Scientist: The target is a pyridoxamine 5'-phosphate oxidase Alr4036 family FMN-binding domain protein from Paracoccaceae, and the binder is a 91-residue minibinder.

Target: MSDWYTTPDGTLDQVWTLLARGTKDRHAATRHPTLATCGPDGPEQRTLVLRGVDRALGTVDLHTDLRTPKVSQITDDPRVSLHIWDARAHLQIRLKGMASVLTGADVAQFWDRVPDPSRGAYGATPAPGTPLAADTQPEGQDQAAFAVLRVTLTSLDSLHLGRDHHRRFAFSAPDWSGTAIAP

Starting binder: MSRRALEVARKLKKKFKEKAPEVAGFGDYYLIADAFISVLMPEKKDKILEKMIKRAKKRGISEEEIKIGVKLYKEMIKEIEKVMEEEKEEQ

What is the site like?

Colleague: It spans strands carrying target M98 to L102 and T152 to T154, plus nearby helices and loops, including T75 to P78. All structures and binding effects here are computed, not measured.

Scientist: Each design alters the template, our best binder so far. Do the swaps R10→A and L40→R favour complex formation?

Colleague: They are predicted to disfavour it strongly. R10, in binder helix 1, hydrogen-bonds to the backbone of target D76, which alanine's side chain cannot do. In helix 2, L40 only grazes target M98 and T154. No reliable pose emerges, so either swap could be responsible.

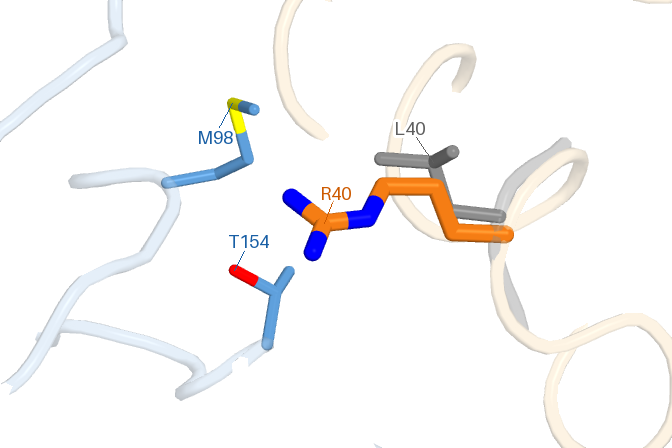
L40→R overlaid on the template pose near target M98 and T154, with the old side chain gray, the new orange and target residues blue. In every panel, a dashed line is a polar contact in that particular model; some don't hold up in repeat predictions, and the text doesn't count them.

Scientist: What would you estimate for M1→Y with L6→E?

Colleague: They likely impair binding greatly. The binder's terminal M1 lies against target R79 and M98, and L6, in helix 1, against target D77. The variant has no dependable placement, but glutamate might be repelled by that aspartate.

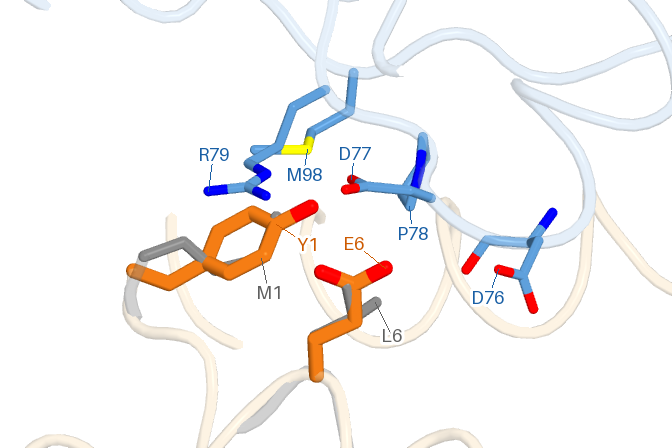
M1→Y and L6→E overlaid on the template pose near target D77, R79 and M98.

Scientist: Is binding preserved with R10→F and D28→W?

Colleague: No, predicted binding falls sharply, and the pose is uncertain. Phenylalanine cannot supply R10's hydrogen bond to target D76. Tryptophan also adds bulk in helix 2, where D28 just brushes target T75, so the cause is unresolved.

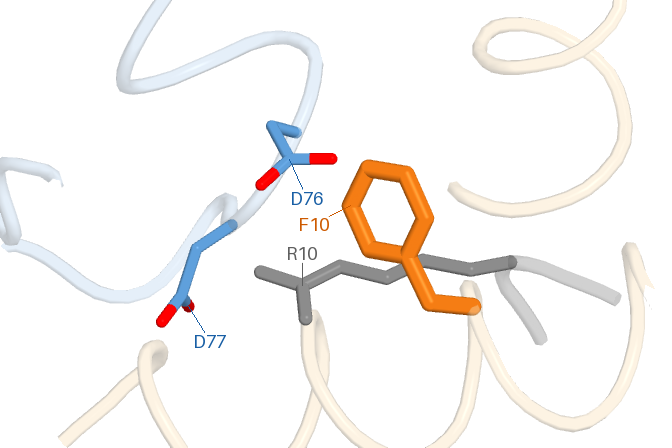
R10→F overlaid on the template pose beside target D76 and D77.

Scientist: Is the complex favoured by F36→W and R55→T?

Colleague: It is disfavoured in the prediction. Either ring at helix 2 position 36 meets target M98, but short, neutral threonine loses the salt bridge from R55, in helix 3, to target D106. Binder A33 also leaves target S100. Both losses may matter.

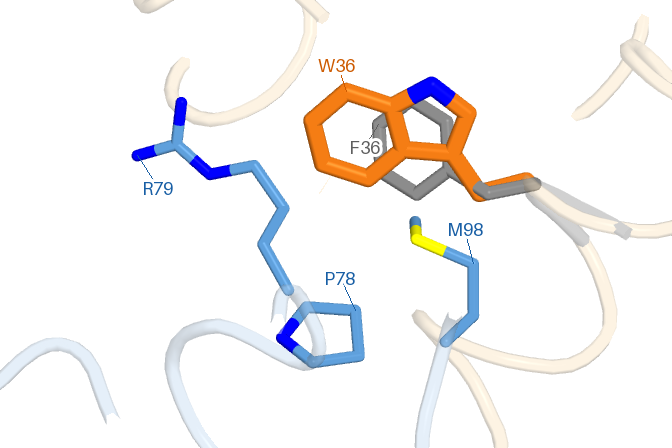
F36→W with target P78, R79 and M98.

Scientist: Do K13→L and L40→W improve, impair or maintain binding?

Colleague: They likely impair it severely. Leucine gives up K13's slight contact from helix 1 to target T75. Tryptophan rests on target T154, which L40 only grazed, but binder A33 loses target S100. Perhaps the large ring disturbs how helix 2 sits.

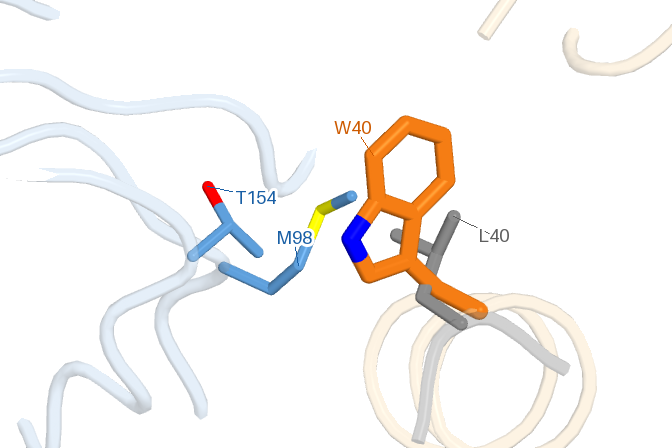
L40→W with target M98 and T154.

Scientist: Does binding survive Y29→I with Y30→W?

Colleague: It is predicted to drop steeply. In helix 2, Y29 nestles among target L66, V71, V101 and T103, with a backbone hydrogen bond to V101, while Y30 covers target S100. Neither replacement holds a contact, and binder D34 loses its hydrogen bond to S100. The tyrosines' shape may anchor this helix.

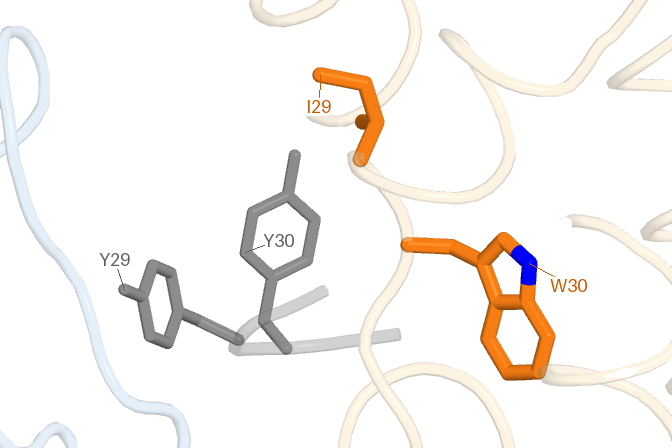
Y29→I and Y30→W with the old binder laid onto the new pose, and no target residue near enough to draw.

Scientist: Do I32→M and M41→I favour the complex?

Colleague: Yes, the prediction favours it, and this becomes the template. Methionine keeps helix 2 position 32 against target P78, and binder F36 now reaches P78 too. Loop residue 41 trades target T152 and T154 for A173. The nonpolar fit may improve enough to offset losing D34's hydrogen bond and some R10 packing.

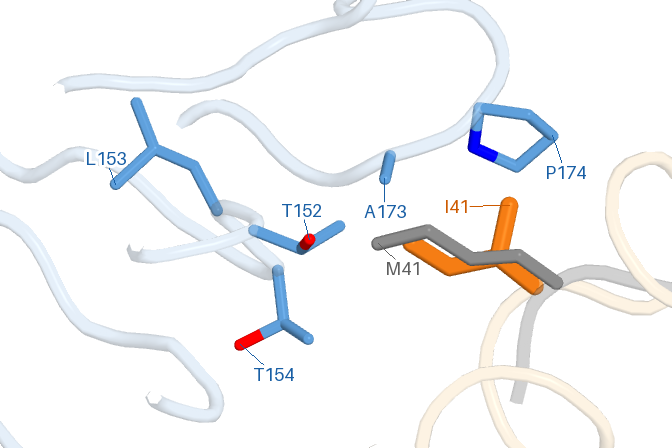
M41→I with target T152, T154 and A173.

Scientist: What is your estimate for G27→A with K51→E?

Colleague: They likely improve binding, and both carry forward into the template. Position 27 in helix 2 and position 51 in helix 3 have no lasting target contact before or after, so contacts don't directly explain this, though alanine may steady the helix. Binder R10 regains packing against target D76 and Y30 reaches target L102, while M1 loses a backbone hydrogen bond to target R79 and R55 nears the like-charged target R150.

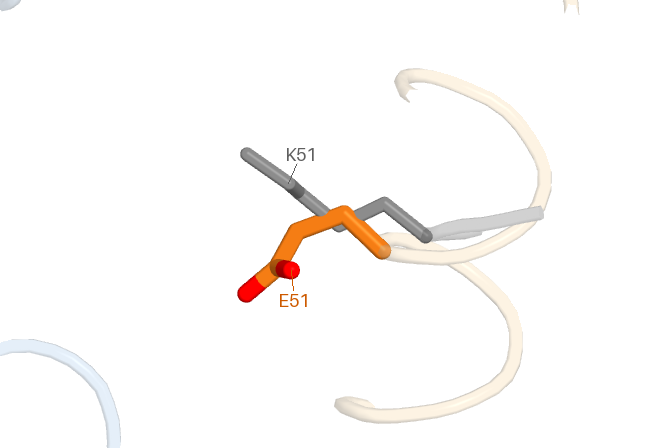
K51→E, with no target residue near enough to draw.

Scientist: Is binding retained with K13→H and F36→L?

Colleague: No, predicted binding is reduced. In this template K13 hydrogen-bonds to the backbone of target T75. The shorter histidine loses that, and R10's packing against target D76 goes too. Leucine still meets target M98 and adds P78, so I suspect the polar losses.

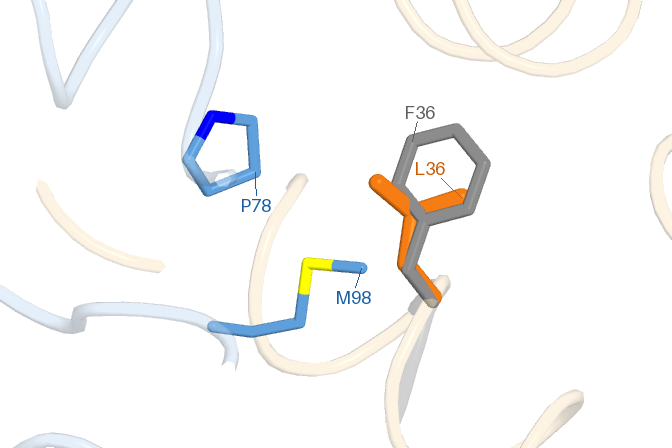
F36→L with target P78 and M98.

Scientist: Do R10→N and Y30→L favour or disfavour association?

Colleague: They heavily disfavour it in the model, leaving no trustworthy pose. R10 now also forms a salt bridge with target D76, for which asparagine lacks the charge. Leucine removes the ring that lies over target S100 and L102. Either could matter.

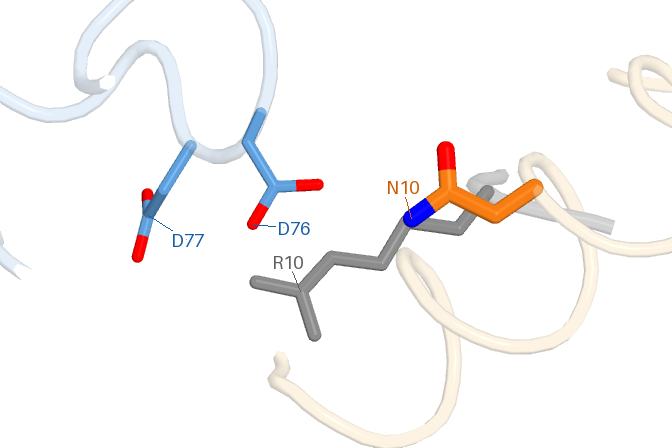
R10→N overlaid on the template pose beside target D76 and D77.

Scientist: How would you expect L6→A with D28→P to affect binding?

Colleague: They likely impair it greatly. Alanine hardly reaches target D77, where leucine rested, and proline loses D28's light touch on target T75 and may distort helix 2. Binder R10 loses its hydrogen bond and salt bridge to target D76, and a new bridge from K13 apparently cannot compensate.

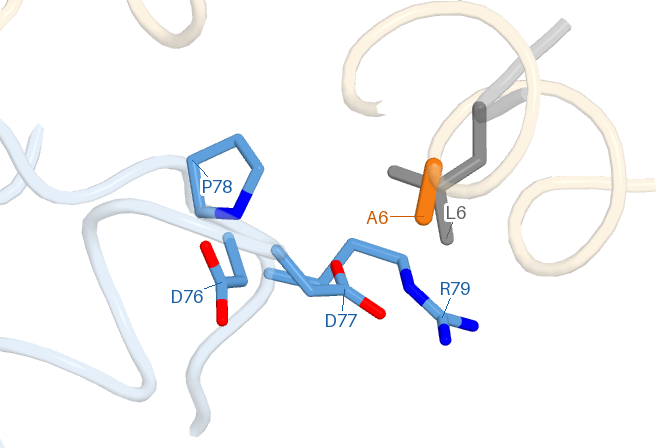
L6→A with target D76, D77, P78 and R79.

Scientist: Is binding preserved with L6→K and K44→I?

Colleague: No, it is computed to be much weaker, in a different pose. Residue 6 leaves target D77 and only skims T75. K44, in helix 3, hydrogen-bonds to the backbone of target L57 and leans on T152, whereas isoleucine has no side-chain donor and just brushes target T152 and A173.

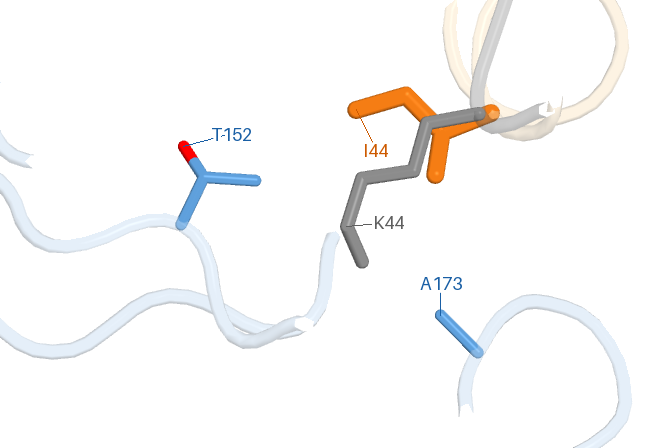
K44→I near target T152 and A173, with the old binder laid onto the new pose.

Scientist: Is complex formation favoured by I41→M and R59→E?

Colleague: It is predicted to be disfavoured. Methionine returns from target A173 to T152 and T154. R59, in helix 3, hydrogen-bonds to the backbone of target T103 and pairs with D106. Glutamate loses both, plausibly through charge reversal, though the reversion at 41 may contribute.

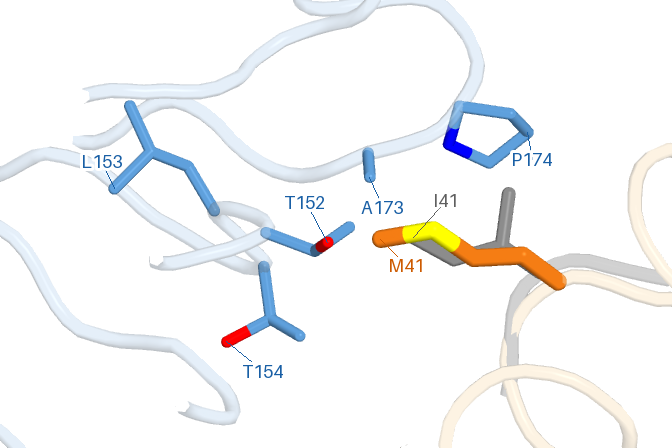
I41→M with target T152, T154 and A173.

Scientist: And your estimate for K13→M with E43→Y?

Colleague: They likely impair binding substantially. Methionine lacks the amine that bonds K13 to target T75, while tyrosine, in helix 3, meets target P174 as glutamate did. Binder R10 and A33 also lose packing, hinting at a wider loosening.

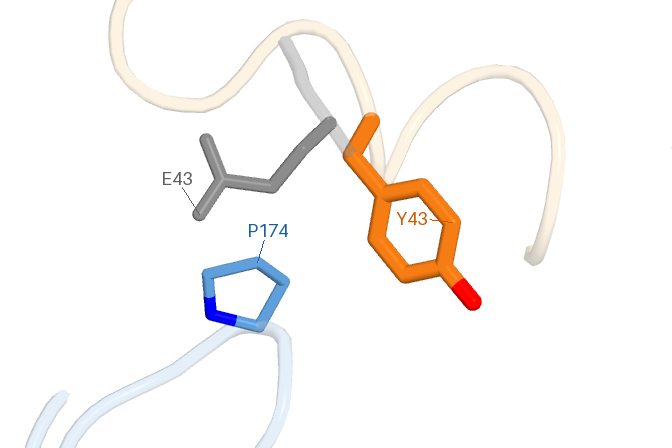
E43→Y beside target P174, with the old binder laid onto the new pose.

Scientist: Does binding hold up with F26→Q and Y30→F?

Colleague: No, the prediction is weaker. Glutamine drops F26's faint contacts from helix 2 to target T103 and D106. Phenylalanine keeps target S100 but loses L102, possibly for want of the hydroxyl's reach. Binder R10 and R55 lose packing too.

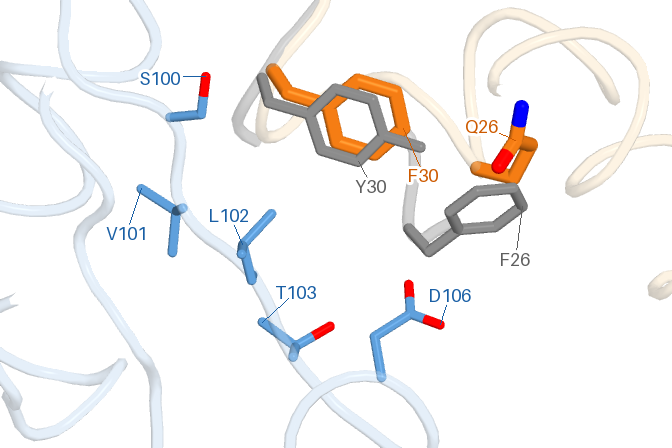
Y30→F and F26→Q with target S100, L102, T103 and D106.

Scientist: Which design is best overall?

Colleague: The one carrying G27→A, I32→M, M41→I and K51→E. Its modelled interface is confident, and its predicted binding is far better than the starting binder's.

Final binder: MSRRALEVARKLKKKFKEKAPEVAGFADYYLMADAFISVLIPEKKDKILEEMIKRAKKRGISEEEIKIGVKLYKEMIKEIEKVMEEEKEEQ

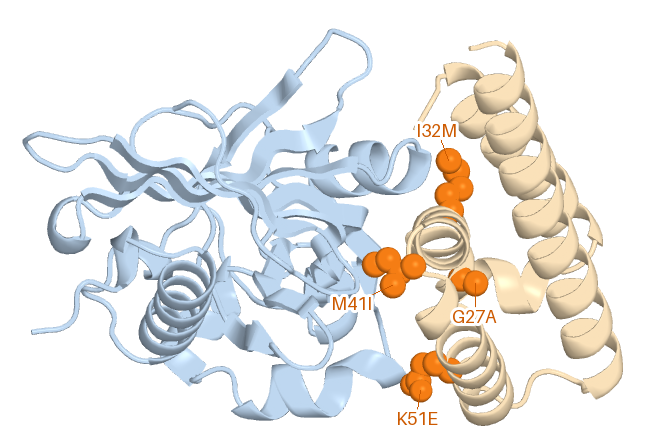
The final complex, with the target pale blue, the binder pale orange and side chains changed from the start as orange spheres.

Scientist: So what does this target want?

Colleague: The predictions favour a largely nonpolar centre: binder Y29 and Y30 along target S100 to T103, M32 and A33 against P78, F36 and I37 over M98, and I41 by A173, with L6 resting on target D77. Around it they favour long, positive side chains: binder R10 at target D76, R55 and R59 at D106, and K13, K44 and K58 bonding to the backbone of target T75, L57 and A105.

Swaps came in pairs, so individual roles are inferences. Still, the predictions argue against neutralising or reversing those charges, replacing the tyrosines or L6, and putting bulkier residues at binder position 40 or tryptophan or proline at 28.